Client: The target is the periplasmic divalent cation tolerance protein from Alteromonadaceae: MSSQFCIVLTTCPTKKQAEKIASELVNLKLAACVQISQPISSFYHWEDEIVTDSEMHLVIKTMSNKLEQAYKLTLSMHPYDIPQWIILDNVSSSESYLNWIKSSLK

The starting antibody Fv is: VH: QVQLQESGPGLVKPSETLSLTCTVSGFSVSDHSLHWVRQAPGKGLEWLGVIRYGGDTVYNTPFTSRLTISVDTSKNQFSLKLSSVTAADTAVYYCARQRRYYLYHWGQGTLVTVSS VL: EIVLTQSPDFQSVTPKEKVTITCRASQSDDIVLHWYQQKPDQSPKLLIKPYDKLLSGIPSRFSGSGSGTDFTLTINSLEAEDAATYYCQQVWGPPWTFGQGTKLEIK

Co-folded model of the target and the binder:
């Protein structure tokens, strides 16, 4: 089965933790690129209240054959009990960008 | 209600294995990251390790060769085994449930004394 | 490993006074720092988490501040029930670490 371009969405509590995760993924060729946002606000229910957290959003550009190792590496550094790990597969891109992604993960 | 309760022998001989169980209610051990923390008499808190809901474990560096944390989903329990104990391992042992990135629910603690 | 050093180790305090406890991290990262209260013969209790009003049941006299390597816990008008040991904790990533503790006693 051929590997496909995919995008992973995750969050973490601080910029330095986001940078550590991003650096390790790129260094180990588990992601071609990791983009880190400005801080975001996350709203959700906790014990019958809506609460707000401030956290960093990460967009991970990689191939599907890297996903398991990328997840395990991220989890080993991640402080959350249930970290977000949303996989967008079957993603289209320009051919040149996809080729760059593939070459970056060799 | 979420509750955690430590249990096990209060006295362990040097060089033996310390074995503790945390029995939980109000949640499933398989759905959460669960921690052990200890406190020597008159001393501060020391983090020992965590078992994540996927079964992965992370141990504090001094304990990597001696510590095992495991889960028994059928009994809704998780456990600690610390091998080759010495008097320095005498402490109150706490189990705790993680929420996000903090230890929110704690057991009451159980004192374990390592003595001949 | 990030080492957390609290100051002071011990403080004898008078009710209604303002008390400040500090926690210094060994690395200058943007760590998220938590504060726990432990009363005698009790398990630790989460006291302060940043950016969150979920401190239901925690009196408003408690506040946390700081960034980088230097963090403080402040009790603006101390009450007798605040006599306890206070621990900072960091969660930069494993291993998680606690400060050595600050014990507050009533004069």
């Amino acid at each position: 089965m051929s590997s496909q371009f995919c995008i992973v969405l995750t969050t973490c509590p601080t910029k330095k933790q986001a940078e550590k995760i991003a650096s390790e993924l790129v260094n180990l060729k588990l992601a071609a690129c990791v983009q880190i946002s400005q801080p975001i606000s996350s709203f959700y229910h906790w014990e019958d209240e809506i609460v707000t957290d401030s956290e960093m959003h990460l967009v991970i550009k990689t191939m599907s054959n890297k996903l398991e190792q990328a997840y395990k590496l991220t989890l080993s550094m991640h402080p959350y009990d249930i970290p977000q790990w949303i996989i967008l597969d079957n993603v289209s891109s320009s051919e040149s960008y996809l080729n760059w992604i593939k070459s970056s993960l060799k | 209600q979420v509750q955690l309760q430590e249990s096990g022998p209060g006295l362990v001989k040097p060089s033996e294995t310390l074995s503790l169980t945390c029995t939980v209610s109000g949640f499933s051990v398989s759905d959460h990251s669960l921690h052990w923390v200890r406190q020597a008499p008159g001393k501060g808190l020391e983090w020992l390790g965590v078992i994540r809901y996927g079964g992965d474990t992370v141990y504090n560096t001094p304990f990597t060769s001696r510590l095992t944390i495991s889960v028994d989903t059928s009994k809704n329990q998780f456990s600690l085994k610390l091998s080759s104990v010495t008097a320095a391992d005498t402490a109150v042992y706490y189990c705790a449930r993680q929420r996000r990135y903090y230890l929110y629910h704690w057991g009451q603690g159980t004192l374990v004394t390592v003595s001949s | 490993e990030i080492v957390l050093t609290q100051s002071p180790d011990f403080q004898s305090v008078t009710p209604k006074e303002k008390v400040t406890i500090t926690c210094r991290a060994s690395q200058s990262d943007d760590i998220v720092l938590h504060w726990y209260q432990q009363k005698p013969d009790q398990s630790p209790k989460l006291l302060i988490k940043p950016y969150d009003k979920l401190l239901s049941g925690i009196p408003s006299r408690f506040s946390g501040s700081g960034s980088g390597t230097d963090f403080t816990l402040t009790i603006n008008s101390l009450e007798a029930e605040d006599a306890a040991t206070y621990y900072c904790q960091q969660v930069w990533g494993p291993p998680w670490t606690f400060g050595q503790g600050t014990k507050l006693e009533i004069k």

Consultant: All the structures and binding effects discussed here are computed, with none measured.

Client: Numbering each chain sequentially, what do VH Y53→F and VH R99→H do?

Consultant: Predicted affinity is about the same, so the starting design remains our template, the best so far. VH F53 keeps the tyrosine's contact with target I82 but loses target D81. VH H99 lies against target W46, as the arginine does, and adds a hydrogen bond to it, with no net benefit.

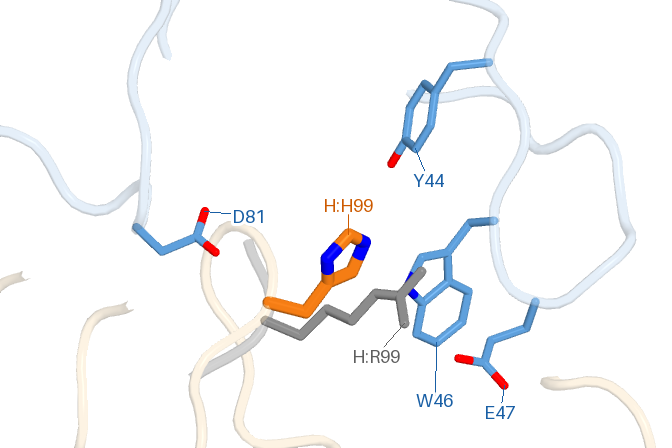
VH R99→H near target Y44, W46, E47 and D81, with the old side chain gray, the new one orange and target residues blue. Each close-up shows one of several predicted models, with close polar atoms joined by dashes; the text counts only contacts that most of the models share.

Client: What if VH R99→H comes with VH Y53→H?

Consultant: The predicted effect is again neutral, and the template stays. VH H99 makes the same bond to target W46, while the smaller ring at VH 53 loses target I82 and only grazes D81.

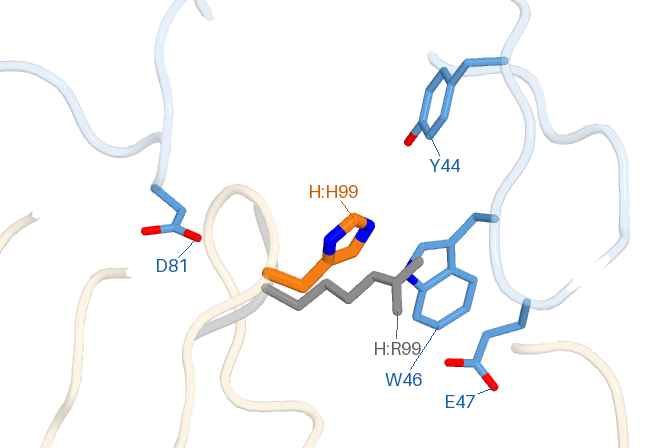
VH R99→H beside target Y44, W46, E47 and D81.

Client: How about VH Y53→F with VL D52→R?

Consultant: The modelled interface is no better or worse, so neither change is kept. Replacing VL D52 removes a negative charge close to target D53, but the arginine finds no lasting partner. VH F53 only brushes target D81, where the tyrosine rests against both D81 and I82.

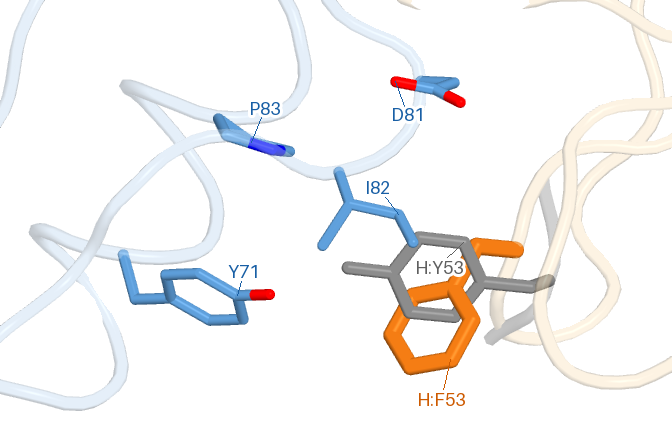
VH Y53→F with target Y71, D81, I82 and P83.

Client: And VH R99→F with VL V32→L?

Consultant: Predicted affinity rises, and this candidate becomes the template. In CDR-H3, VH F99 reaches target Y44 as well as W46, plausibly because a phenyl ring suits that aromatic pair. In CDR-L1, the longer VL L32 trades target T14 for the nonpolar rings of P13 and P79. Nearby, VL D30 gains a hydrogen bond to target T14, and VL D29 a salt bridge to target K16. Either change could be responsible.

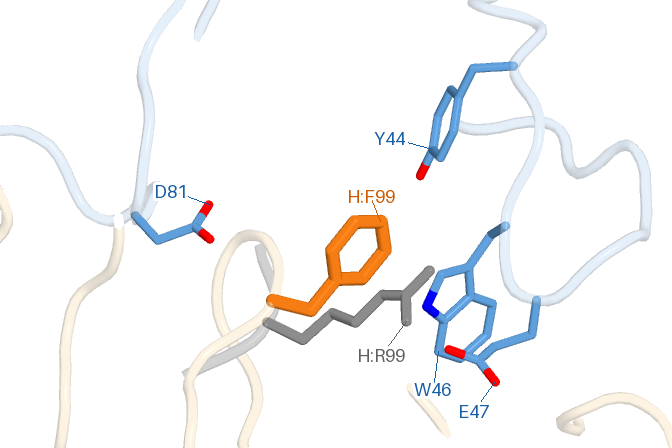
VH R99→F among target Y44, W46, E47 and D81.

Client: What happens with VH R100→V alone?

Consultant: It is expected to be a far weaker binder and is dropped. VH R100 forms salt bridges with target D53 and E55, lies against and hydrogen-bonds to target Y44 and Y80, and binds target D81 through its backbone. The valine candidate has no reliable modelled position, but a short nonpolar side chain presumably cannot replace that reach and charge.

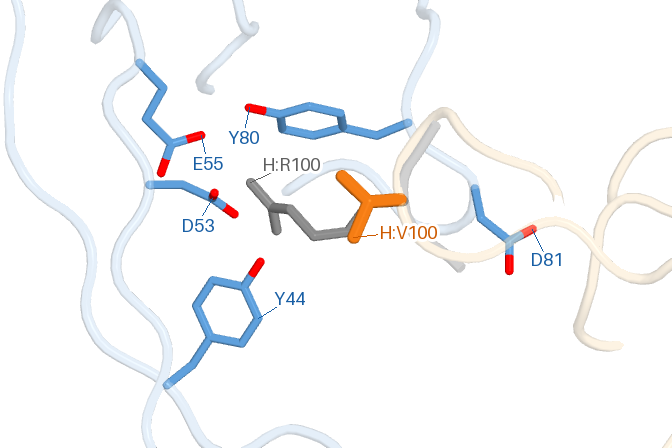
VH R100→V with target Y44, D53, E55, Y80 and D81.

Client: In CDR-H2, what about VH R52→F with VH Y53→G?

Consultant: Predicted affinity falls sharply, and the template stands. There, VH R52 hydrogen-bonds to the backbone of target L75 and H78, while VH Y53 only skims target Y71 and D81. The new arrangement is too uncertain to describe. Phenylalanine cannot donate those bonds, a likely cost, though glycine may also loosen the loop.

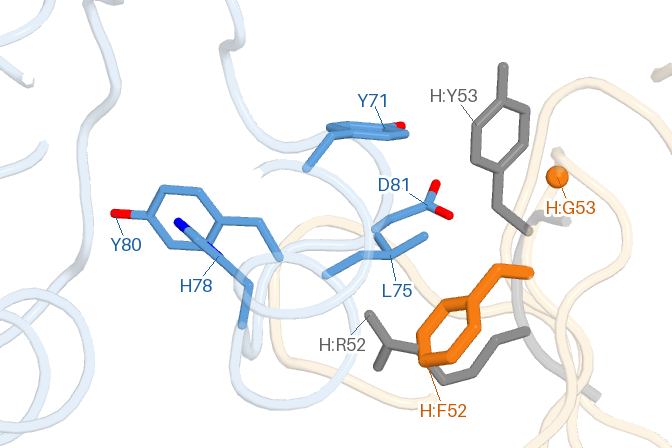
VH R52→F and VH Y53→G near target Y71, L75, H78, Y80 and D81.

Client: What does VL D52→N do?

Consultant: Predicted binding is essentially unchanged, so the aspartate stays. Neither side chain holds a contact with the target in this template, which may be why removing the charge matters little.

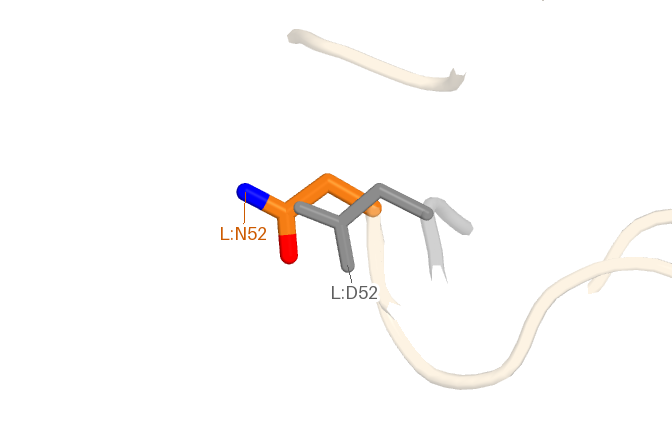
VL D52→N, with no target residue close enough to draw.

Client: How does VH R52→S with VH Q98→Y fare?

Consultant: This candidate is predicted to bind more weakly and is set aside. In the template, VH Q98 hydrogen-bonds to the backbone of target P79 and rests against target D81. No dependable structure emerges for the new pair. Serine is probably too short to reproduce the bonds of VH R52, but the tyrosine may contribute too.

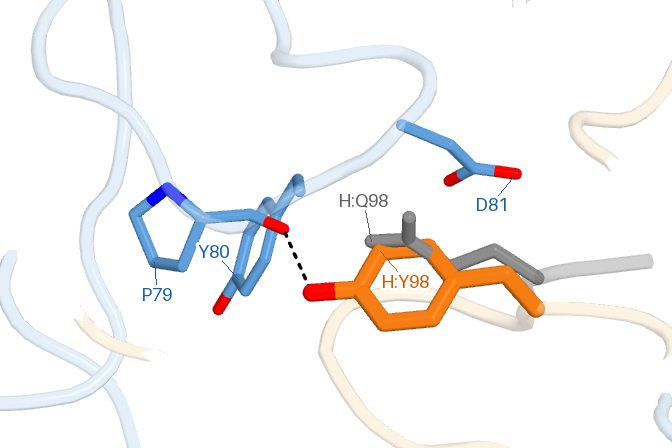
VH Q98→Y beside target P79, Y80 and D81.

Client: And VH Q98→Y with VH H32→N?

Consultant: The modelled interface deteriorates, so the template holds. VH Y98 keeps the bond to target P79 and the contact with D81, while VH N32 loses the histidine's faint touch on target D81. Despite added contacts around target L75, VH Y101 leaves target P79, and VL D30 loses hydrogen bonds to target T14 and K16. The bulkier tyrosine may disturb its neighbours, though it is not tested alone.

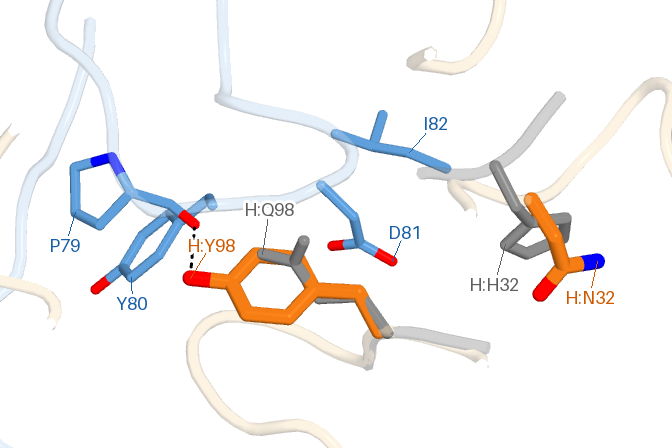
VH Q98→Y and VH H32→N with target P79, Y80, D81 and I82.

Client: What about VH Y102→F?

Consultant: Predicted affinity holds level, and the change is not adopted. The phenylalanine lacks the tyrosine's contact with target W46, and VL W92 loses target K16, both at little apparent cost.

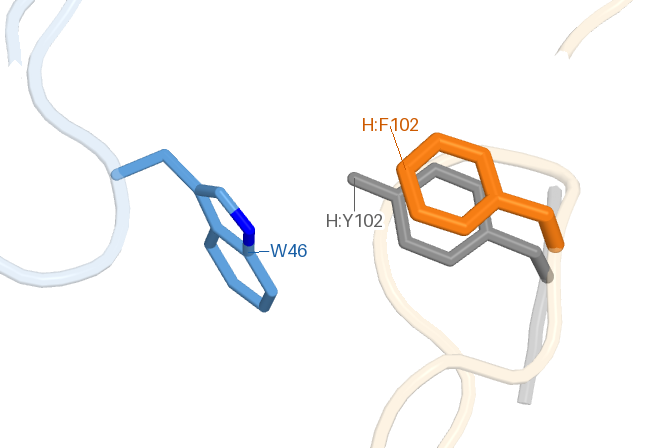
VH Y102→F near target W46.

Client: And VH Y102→W with VL Y51→R?

Consultant: This candidate is predicted to bind more tightly, and both changes enter the template. VH W102 keeps the contact with target W46. In CDR-L2, VL Y51 has no stable partner, whereas VL R51 hydrogen-bonds to the backbone of target P13 and S54 and forms a salt bridge with target D53. VH Y101 also gains a bond to that aspartate. A long, positive donor seems well suited here, although the tryptophan may share the credit.

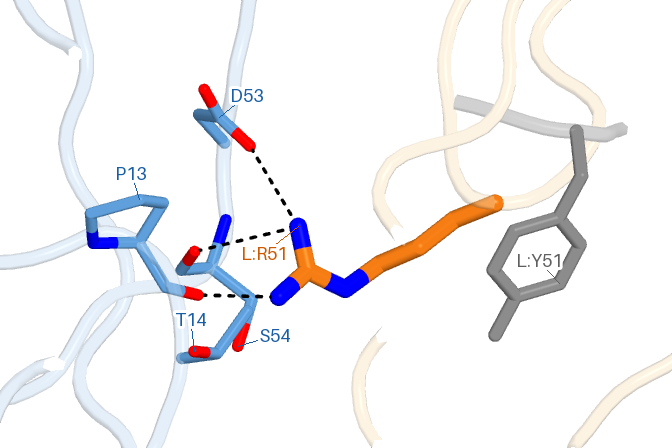
VL Y51→R with target P13, T14, D53 and S54, the old binder laid onto the new pose.

Client: What does VH G54→L do?

Consultant: The predicted effect is neutral, so glycine stays. Leucine reaches target Y71 and L75, where glycine makes no lasting contact, and VH S33 gains a bond to the backbone of target D81. The contacts do not explain why these additions bring no gain.

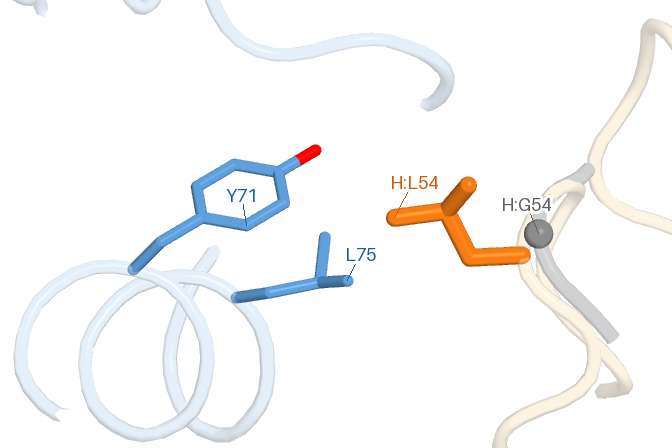
VH G54→L beside target Y71 and L75.

Client: How about VH F99→H with VL K53→E?

Consultant: The predicted effect is negative, and neither is kept. VH H99 hydrogen-bonds to target W46 but gives up the phenylalanine's contact with target Y44. VL E53 loses the lysine's light touch on target T52. Both reduced aromatic packing and a new negative charge near an acidic strand could contribute.

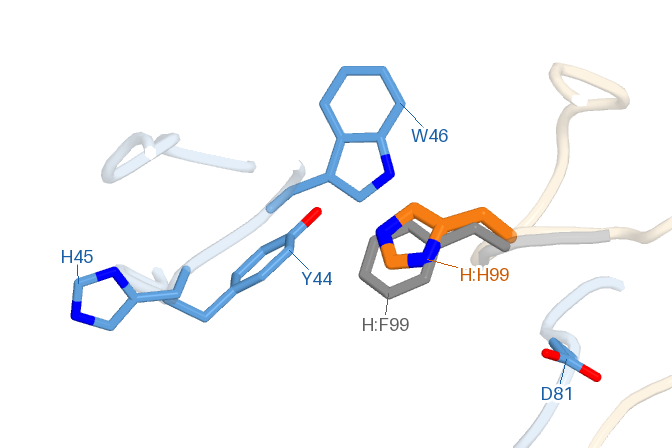
VH F99→H with target Y44, H45, W46 and D81.

Client: And VH F99→H with VH R100→K?

Consultant: Predicted affinity falls steeply, leaving the template in place. VH H99 again loses target Y44, and VH W102 loses target W46. VH K100 retains the salt bridges to target D53 and E55, but not arginine's hydrogen bonds to target Y44 and Y80. The fall exceeds that of the previous histidine candidate, suggesting that charge alone is insufficient at VH 100.

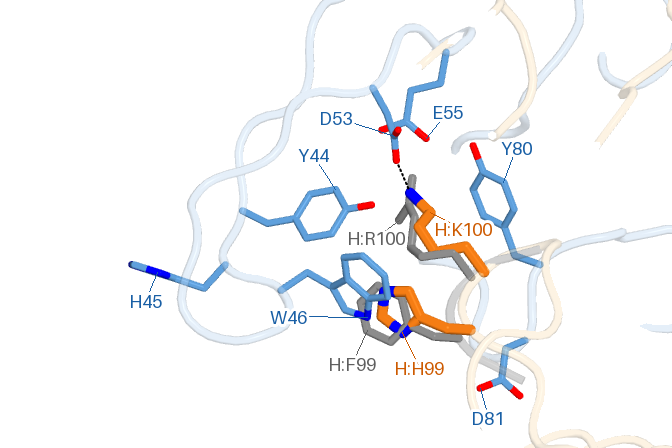
VH R100→K and VH F99→H among target Y44, W46, D53, E55, Y80 and D81.

Client: In CDR-L3, what happens with VL P95→Y?

Consultant: The modelled interface improves greatly, making this the template. Neither proline nor tyrosine has a sustained target contact. Elsewhere, VL V91 meets target P79, VH Y101 settles against target D53, and the VH R100 backbone gains a bond to target D81, while VH H32 and S33 lose theirs. These shifts do not clearly explain so large a gain; an indirect effect on loop shape or chain pairing is possible.

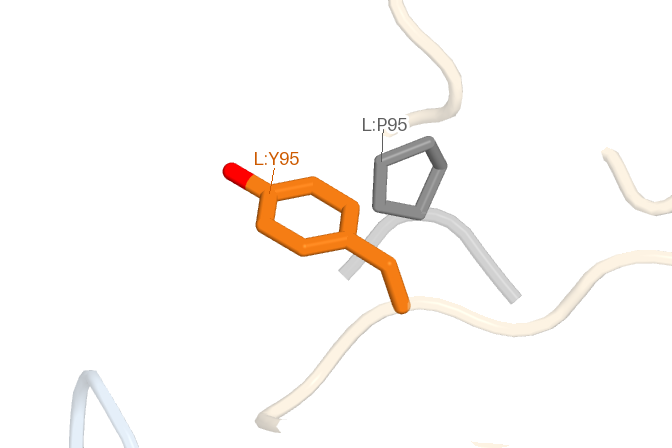
VL P95→Y, with no target residue near enough to show.

Client: What does VH Y53→F do by itself?

Consultant: Predicted affinity is much the same, and tyrosine stays. Both rings lie against target I82, so the hydroxyl appears dispensable.

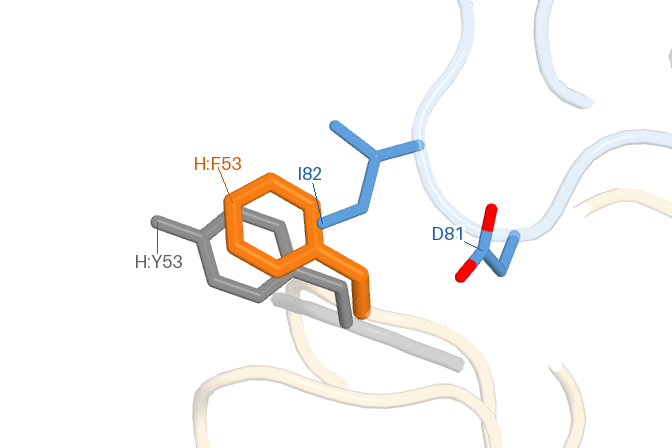
VH Y53→F near target D81 and I82.

Client: How about VL R51→A with VL V91→S?

Consultant: This is expected to be a much weaker binder, so both are rejected. VL A51 loses the arginine's bonds to the backbone of target P13 and S54. VL S91 gives up valine's contact with target P79 and only grazes Q17. Lost hydrogen bonding and lost nonpolar packing may both matter.

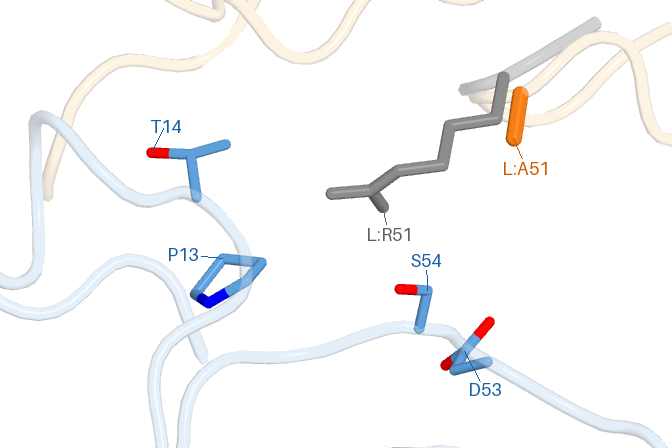
VL R51→A with target P13, T14, D53 and S54.

Client: And VH R52→E with VH R100→Y?

Consultant: The modelled interface deteriorates severely, and the template is retained. VH E52 cannot donate arginine's bonds to the backbone of target L75 and H78. VH Y100 still lies against target Y44 and Y80, but loses the hydrogen bonds to them and the salt bridge to target E55. The two losses cannot be separated.

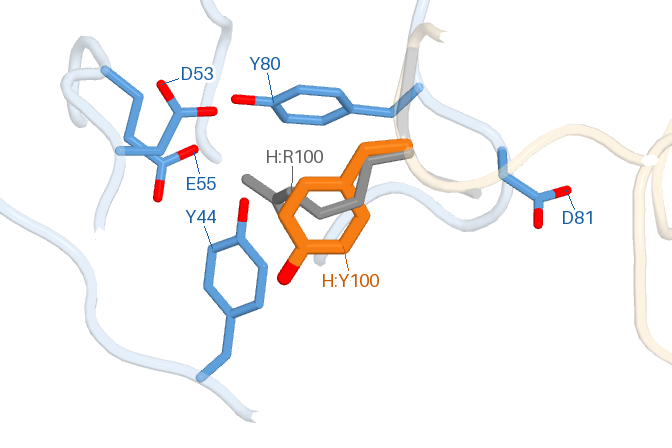
VH R100→Y among target Y44, D53, E55, Y80 and D81.

Client: Which candidate is best overall?

Consultant: The one carrying VH R99→F and Y102→W with VL V32→L, Y51→R and P95→Y. It is predicted to bind far more tightly than the start, with a confidently modelled interface: VH: QVQLQESGPGLVKPSETLSLTCTVSGFSVSDHSLHWVRQAPGKGLEWLGVIRYGGDTVYNTPFTSRLTISVDTSKNQFSLKLSSVTAADTAVYYCARQFRYWLYHWGQGTLVTVSS VL: EIVLTQSPDFQSVTPKEKVTITCRASQSDDILLHWYQQKPDQSPKLLIKPRDKLLSGIPSRFSGSGSGTDFTLTINSLEAEDAATYYCQQVWGPYWTFGQGTKLEIK

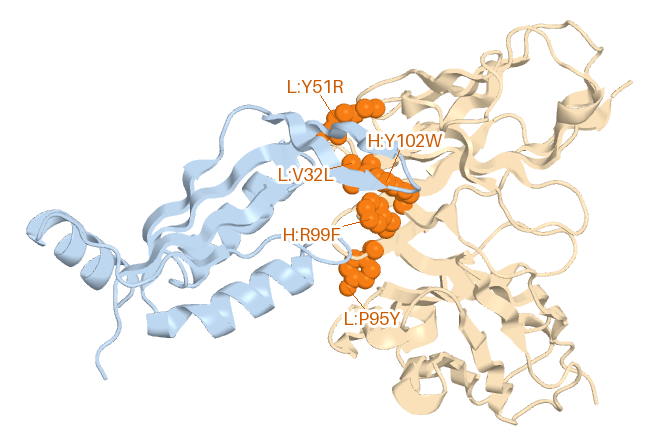
The final complex, with the target pale blue, the binder pale orange and side chains that differ from the start as orange spheres.

Client: What does this target want from a binder?

Consultant: The predictions favor arginine at VH 100, linking target Y44, Y80 and E55. They also favor arginines at VH 52 and VL 51 as donors to the target's backbone, although that evidence comes from paired changes. Around these, they favor aromatic VH F99 and W102 against target Y44 and W46, nonpolar VL L32 and V91 against target P79, and VH Q98 bonded to that proline's backbone. Tyrosine is strongly preferred to proline at VL 95, apparently indirectly.

They argue against replacing those arginines, even with lysine at VH 100, and probably against a bulky ring at VH 98. VH 53, VH 54 and VL 52 tolerate some variation without predicted benefit, so an extra contact alone is no reason to keep a change.